The target is a YlbF family regulator.

Target sequence: MLAYDTAHRLARELTETEEYQALVTARNKVYESEANKTMLEDFQKKQTELNKAHLAGEQVPPEKVEQLQKLMEVMMMNPVIRDYRIAELKIVRLMGDIEKILWDAVRPGLIFTEGMD

Starting binder sequence: DPPEDLEEIAEILEDVADKFAEILEIVLQLYEAAKESGSPPAPFLEDLLKRMVKKYAFYANFLFIDEIILKKSQ

Predicted starting complex, target first:
């Protein structure tokens, strides 16, 4: 299928971007320290738990948001963790751009959108 | 030094949040259209769109919470 071949080519090109290469470099530096790795993973786990609660319609306790804010401040003082977080956000932005391109291309052809002007 | 890095993070975060909010709007419109069409689309299509709405809502809210955290840390 031509579309699958193109998707695999895109995936290869994504790994060649400056954004992806910076992500891998920053990740490797985080992995060099078990303390840094644990701190980042703990933050990501707690953030995911709060986001899941929010999406389920639950109240997110302000004290838990404050705990994440304090942890974020500590993490951003660490240049290794900070560099990884920046690289992560940049690759997420790139992925978002690509996903929107795909949806913009497909949406006009879907039957459900013809009456939704 | 730290203010410069925080400004860069906040800018990227805002761009990412805006992008996923745009995608969420598109996917939500498709989901609502699939529900309202009354045609019998395969159940997996409606379910797939519902899961995609949840995915992009998660990302949009995830990035929004990050923005709130960064803003409060000043």
């Amino acid at each position: 299928m031509l579309a699958y071949d193109t998707a695999h080519r895109l995936a290869r090109e994504l790994t060649e971007t400056e954004e992806y290469q910076a992500l891998v470099t920053a990740r490797n530096k985080v992995y060099e320290s078990e303390a840094n790795k644990t701190m980042l993973e703990d933050f990501q786990k707690k953030q995911t738990e709060l986001n899941k609660a929010h999406l389920a319609g639950e109240q997110v306790p302000p004290e838990k948001v404050e705990q994440l804010q304090k942890l974020m401040e500590v993490m951003m003082m660490n240049p290794v963790i900070r560099d990884y977080r920046i690289a992560e956000l940049k690759i997420v932005r790139l992925m978002g751009d690509i996903e929107k391109i795909l949806w913009d291309a497909v949406r006009p052809g879907l039957i459900f959108t013809e009456g939704m002007d | 030094d730290p203010p410069e890095d925080l400004e860069e993070i906040a800018e990227i975060l805002e761009d990412v949040a805006d992008k996923f909010a745009e995608i969420l709007e598109i996917v939500l419109q498709l989901y609502e259209a699939a529900k309202e069409s009354g045609s019998p689309p395969a159940p997996f299509l409606e379910d797939l769109l519902k899961r995609m709405v949840k995915k992009y809502a998660f990302y949009a809210n995830f990035l929004f919470i990050d923005e709130i955290i960064l803003k409060k840390s000043q």

All structures and binding outcomes here are computational predictions, not measurements.

Q: What do I12L and D66T do to the starting binder?

A: Predicted affinity increases greatly, and this mutant becomes the working design. The starting binder cannot be placed reliably on the target. Now binder Leu12, in helix 1, rests against target Leu89, Lys90 and Arg93, while Thr66, in binder helix 2, only grazes target Met72. Better packing or the removal of a charge may help, but neither substitution is tested alone.

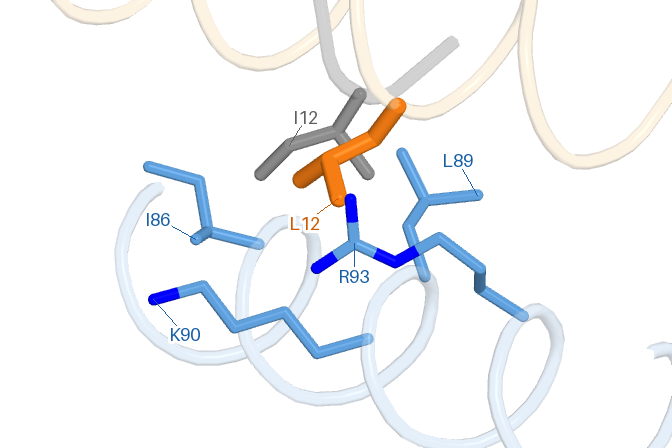
I12L beside target Ile86, Leu89, Lys90 and Arg93, with the old side chain gray, the new one orange and target residues blue. The close-ups each come from a single predicted structure, whose polar contacts are dashed; the discussion ignores those that don't recur across predictions.

Q: How does adding Q29E and F62W turn out?

A: The mutant scores above the working design, and both substitutions are kept. Binder residue 29 trades contact with target Met116 for a salt bridge to Arg107, a plausible source of the gain. The tryptophan meets target Met72, Arg85 and Leu89 just as the phenylalanine does, so its contribution is unclear.

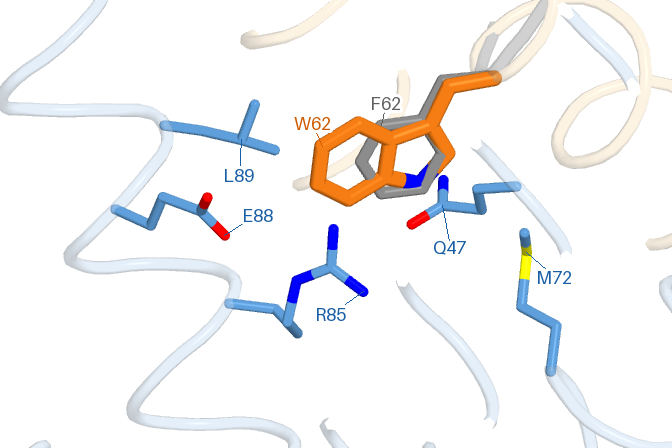
F62W with target Met72, Arg85 and Leu89.

Q: What follows from I9L with L12Q?

A: Predicted affinity decreases, so neither is retained. Binder residue 9 keeps target Met76 but loses Ile86 and Leu89, and binder residue 12 keeps target Leu89 and Lys90 but loses Arg93. A differently branched side chain and a polar amide probably cover this largely nonpolar surface less well.

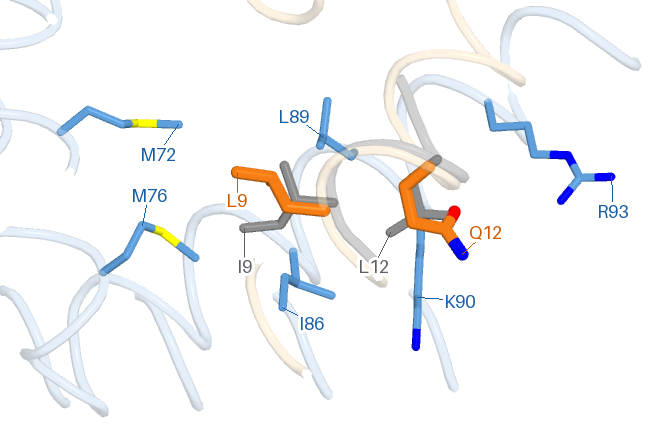
I9L and L12Q with target Met76, Ile86, Leu89, Lys90 and Arg93.

Q: How do E8D and E22K affect the design?

A: They are predicted to impair binding and are dropped. Binder Glu8 touches target Ile86 and pairs with Lys90, whereas the shorter aspartate holds no lasting contact. Binder Lys22 still lies against target Lys100, but reversing the charge removes their salt bridge. Either lost ion pair could account for the decline.

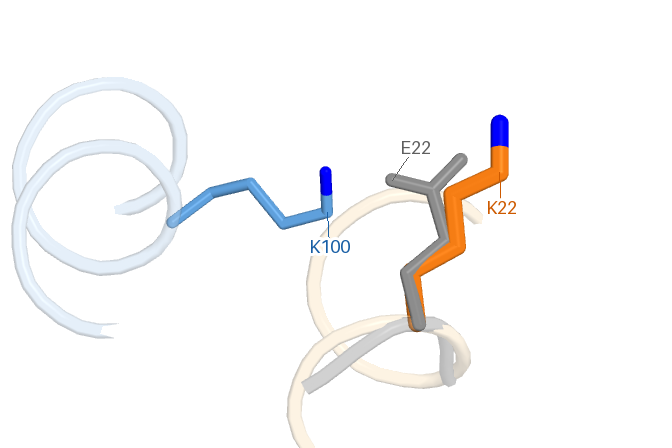
E22K next to target Lys100.

Q: What happens with I26F and L30N?

A: Predicted affinity is essentially unchanged, and the working design stands. Binder residue 26 retains target Trp103 and Arg107 but gives up Lys100, while binder residue 30 moves from target Trp103 to Phe112. A new backbone hydrogen bond between binder Ala42 and target Phe112 may help offset the losses.

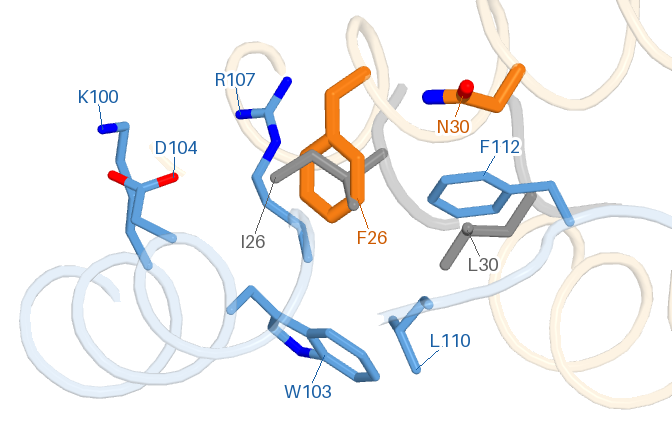
I26F and L30N with target Lys100, Trp103, Arg107 and Phe112.

Q: Where does a mutant with E29L and F58R land?

A: It scores far below the working design and is discarded. Binder Leu29 reaches target Phe112 and Met116 at the expense of the Arg107 salt bridge. Binder Arg58 loses the phenylalanine's packing against target Gln47 and Asn51, and although it pairs with target Glu88, it also approaches positively charged Arg85. Repulsion may compound the lost contacts.

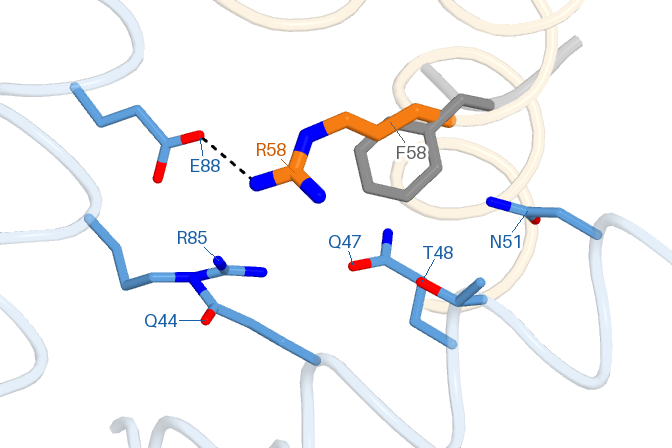
F58R with target Gln47, Asn51, Arg85 and Glu88.

Q: What is the effect of I9M, V16I, W62S and I65L together?

A: They are predicted to improve binding, and all four enter the working design. Binder Met9 adds target Arg85 to its position's contacts with Met76, Ile86 and Leu89. Binder Ile16 adds target Leu89, and binder Leu65 adds target Phe43. The small Ser62 of the binder replaces tryptophan's packing with a hydrogen bond to target Gln47. The nonpolar substitutions may take over surface that the tryptophan vacates, though no single change can be credited.

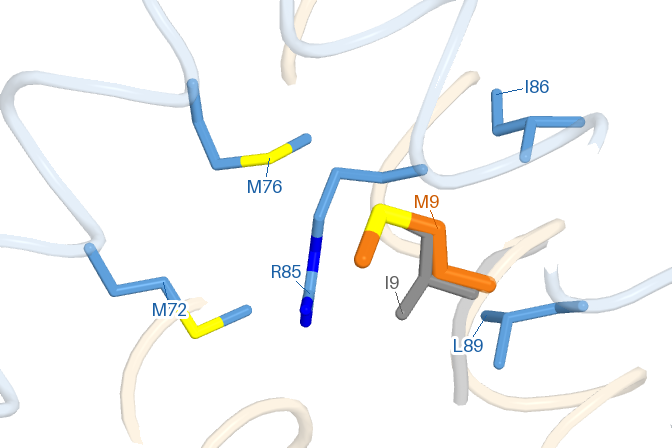
I9M with target Met76, Arg85, Ile86 and Leu89.

Q: How do F58Y and I69T fare?

A: The mutant scores about level with the working design and is not adopted. Binder Tyr58 preserves the ring's contacts with target Gln47 and Asn51. Binder Thr69 keeps target Met72 and Glu73 but loses Gln69, which binder Ile68 and Lys72 pick up, perhaps in compensation.

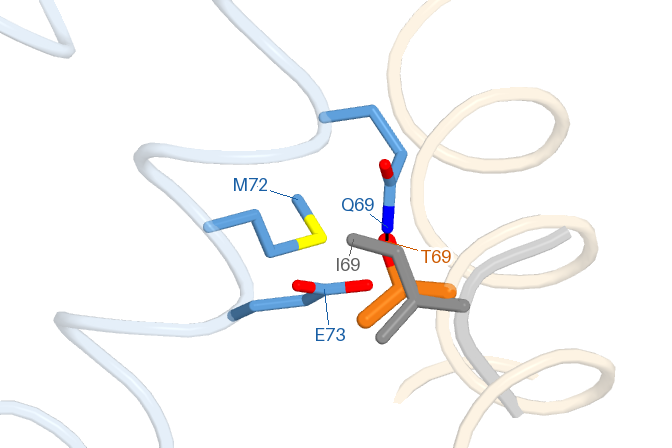
I69T with target Gln69, Met72 and Glu73.

Q: What comes of I23N, S37H, K55Q and T66I?

A: Predicted affinity decreases sharply, and the set is rejected. Binder Gln55 loses lysine's salt bridge to target Glu99, and the bridge from binder Glu22 to target Lys100 also disappears. Binder Asn23 gains a hydrogen bond to target Glu99 but puts a polar group against Trp103. Binder His37 has no stable contact, and Ile66 stays on target Met72. The changes at 23 and 55 seem the likeliest causes.

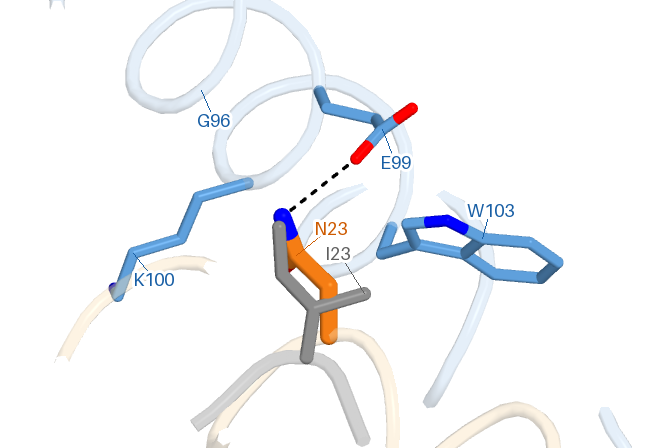
I23N with target Glu99, Lys100 and Trp103.

Q: What does pairing A57S with F58Y do?

A: Predicted affinity holds roughly steady, so the working design stays. Binder Ser57 adds a hydrogen bond to target Asn51, and binder Tyr58 bonds to target Gln47 and, through the backbone, Asn51. However, binder Asn61 loses its bond to target His54. New hydrogen bonds may yield little because they replace bonds to water.

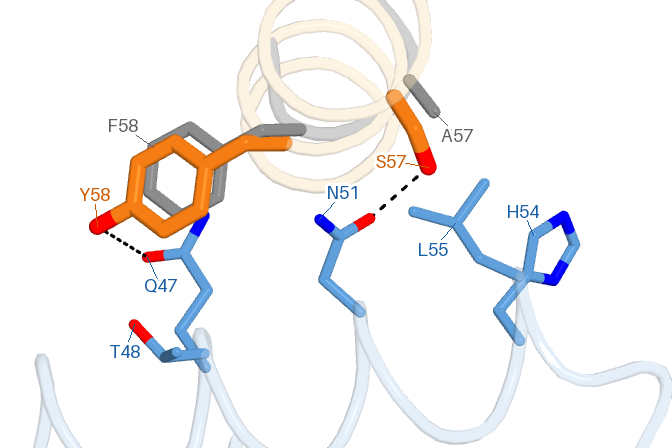
A57S and F58Y with target Gln47, Asn51, His54 and Leu55.

Q: How does A34W with I69T compare?

A: It scores about the same and is set aside. Binder Ala34 only brushes target Phe112, and tryptophan finds no consistent partner there. As before, binder Thr69 releases target Gln69 while binder Ile68 takes it up, so the interface changes little overall.

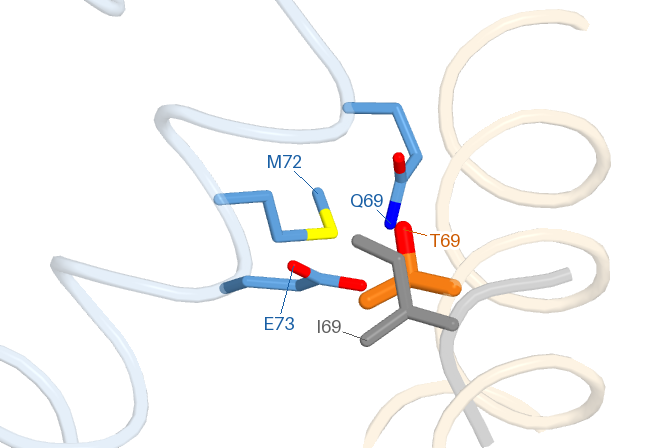
I69T alongside target Gln69, Met72 and Glu73.

Q: What about L6M and A42D?

A: They have no appreciable effect on predicted binding and are not kept. Leucine and methionine at binder position 6 both lie against target Met76, suggesting that either nonpolar chain suffices. Position 42, in the binder's loop, makes no persistent contact in either form.

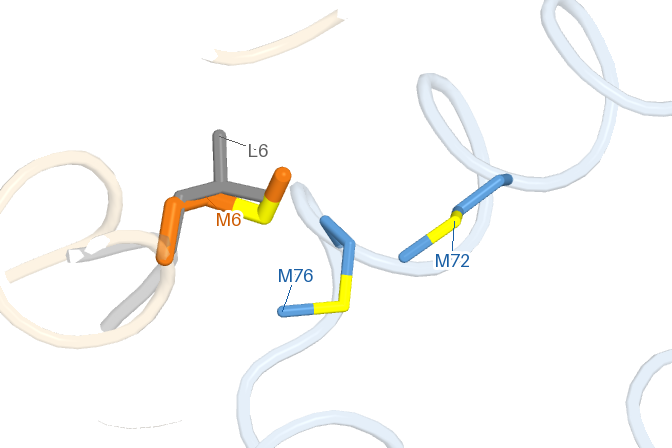
L6M with target Met72 and Met76.

Q: What results from L13K, L30T, A34S and P41V?

A: The mutant scores below the working design and is dropped. Binder Lys13 brings a charge to nonpolar target Leu89, and binder Thr30 exchanges target Phe112 for Arg107. Binder Ser34 and Val41 make only glancing contacts. The binder also shifts on the target, and its Glu22 loses the salt bridge to target Lys100, so the cause is hard to localize.

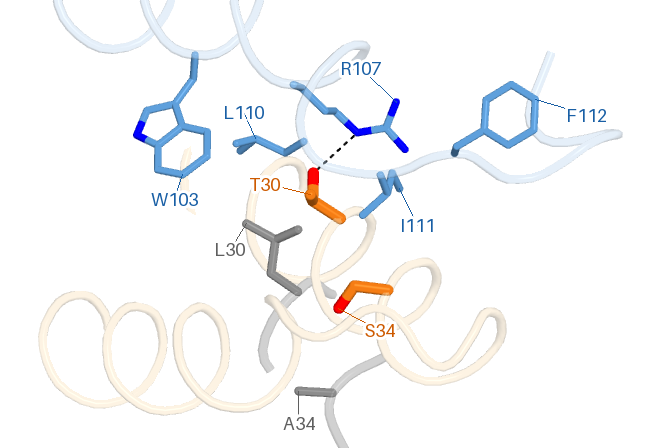
L30T and A34S with target Arg107, Leu110, Ile111 and Phe112.

Q: How does the design respond to P43G and K72E?

A: Predicted affinity hardly moves, and neither is carried forward. Binder position 43 has no regular target partner before or after. Binder Glu72 gains a hydrogen bond to target Gln69 but sits near the like charge of target Glu73, and these effects may cancel.

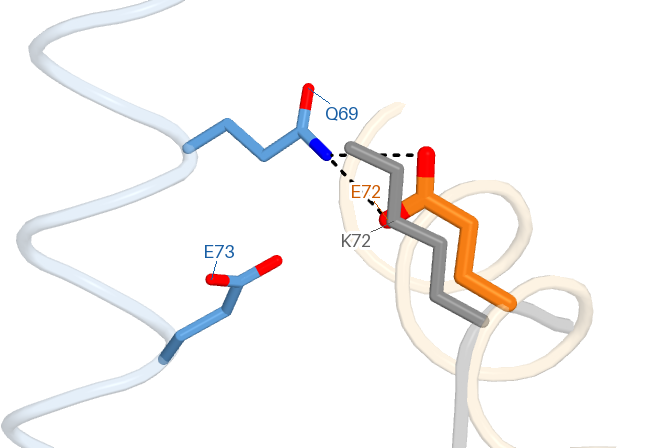
K72E with target Gln69 and Glu73.

Q: What do L12V, E22K, L30M and K54G do?

A: They are predicted to impair binding severely and are discarded. Binder Lys22 again forfeits the salt bridge to target Lys100. Binder Gly54 scarcely reaches target Leu55, where the lysine rests, and glycine may also destabilize the helix. Binder Val12 keeps leucine's partners and Met30 adds target Trp103 and Met116, so the contacts point more toward positions 22 and 54.

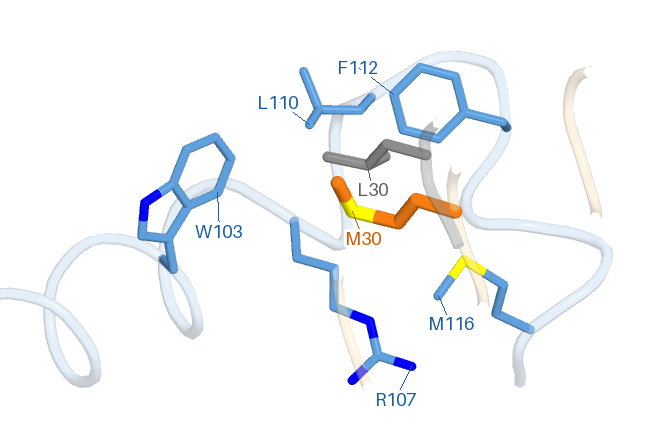
L30M with target Trp103, Leu110, Phe112 and Met116.

Q: What is the outcome of M9Y with D15S?

A: Predicted affinity decreases greatly, leaving the working design in place. Binder Ser15 cannot replace aspartate's salt bridge to target Arg93. Binder Tyr9 gains target Met72 and a hydrogen bond to Arg85 but loses Ile86, and binder Pro2 and Leu65 lose target Arg82 and Phe43, respectively. The missing charge, the bulky ring or both may be responsible.

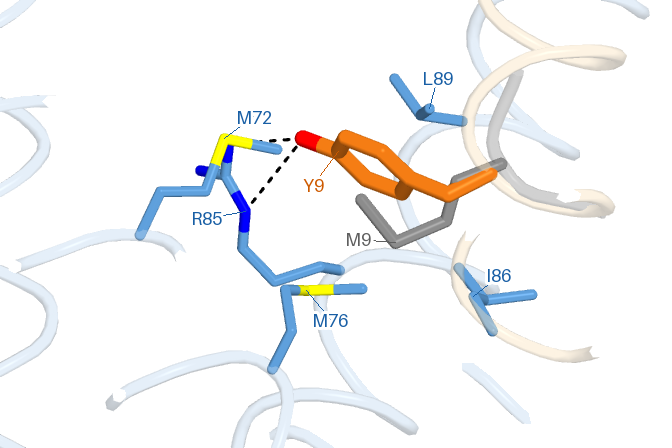
M9Y with target Met72, Met76, Arg85, Ile86 and Leu89.

Q: How do L13I, I16L, E29I and A57E perform?

A: This mutant scores far below the working design and is rejected. Binder positions 13 and 16 keep their partners, including target Leu89, though altered branching could change the fit. Binder Ile29 loses the salt bridge to target Arg107, and binder Glu57 makes only faint contact with target Leu55, where alanine fits. The result echoes the E29L mutant, but neither isolates position 29.

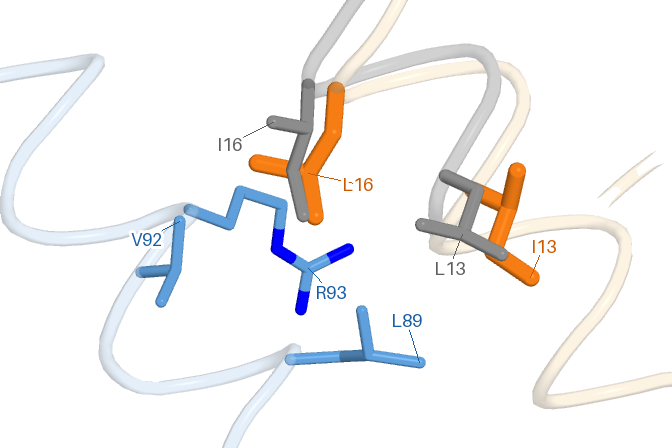
L13I and I16L with target Leu89, Val92 and Arg93.

Q: What happens when F20Y accompanies A57S?

A: Predicted binding stays much the same, and the pair is not adopted. Binder Tyr20 remains on target Gly96 and swaps contact with Val92 for a hydrogen bond to Glu99, possibly an even trade. Binder Ser57 again bonds to target Asn51 while staying against Leu55.

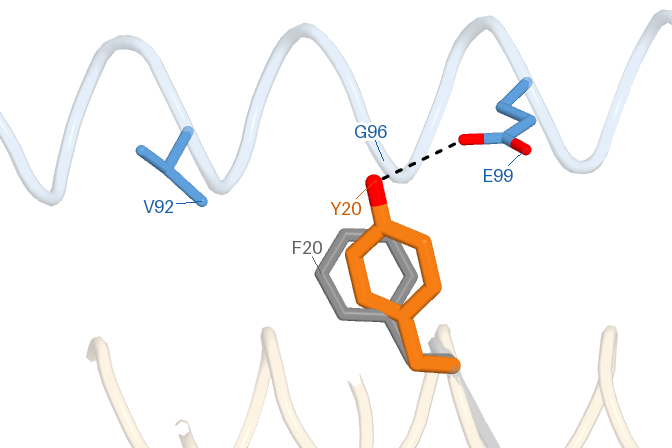
F20Y with target Val92, Gly96 and Glu99.

The best design overall carries I9M, I12L, V16I, Q29E, F62S (by way of tryptophan), I65L and D66T. It scores far above the start, and its interface is modelled with confidence.

Final binder sequence: DPPEDLEEMAELLEDIADKFAEILEIVLELYEAAKESGSPPAPFLEDLLKRMVKKYAFYANSLFLTEIILKKSQ

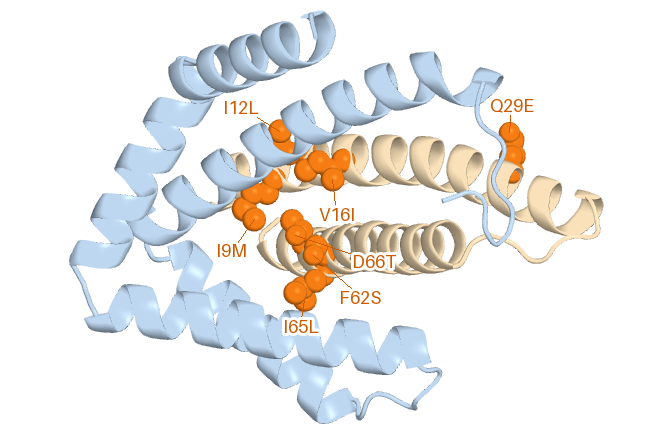
The final complex, with the target pale blue, the binder pale orange and side chains that differ from the start as orange spheres.

The predictions favor a nonpolar stripe along binder helix 1. Met9, Leu12, Leu13 and Ile16 cover the surface around target Leu89, binder Ile23, Ile26 and Val27 meet target Trp103, and binder Leu30 reaches target Leu110 and Phe112. Alongside this stripe they favor acids at binder positions 8, 15, 22 and 29, facing target Lys90, Arg93, Lys100 and Arg107, respectively.

On binder helix 2, they favor Lys55 opposite target Glu99, a small residue at 57 against target Leu55, an aromatic ring at 58 over target Gln47 and Asn51, and a nonpolar side chain at 65 near target Phe43 and Met72. Because the substitutions come in groups, these preferences are inferences. The lower-scoring mutants argue against shortening, neutralizing or reversing the paired charges, placing polar side chains at binder positions 12, 13 or 23, and introducing charge at 57 or 58.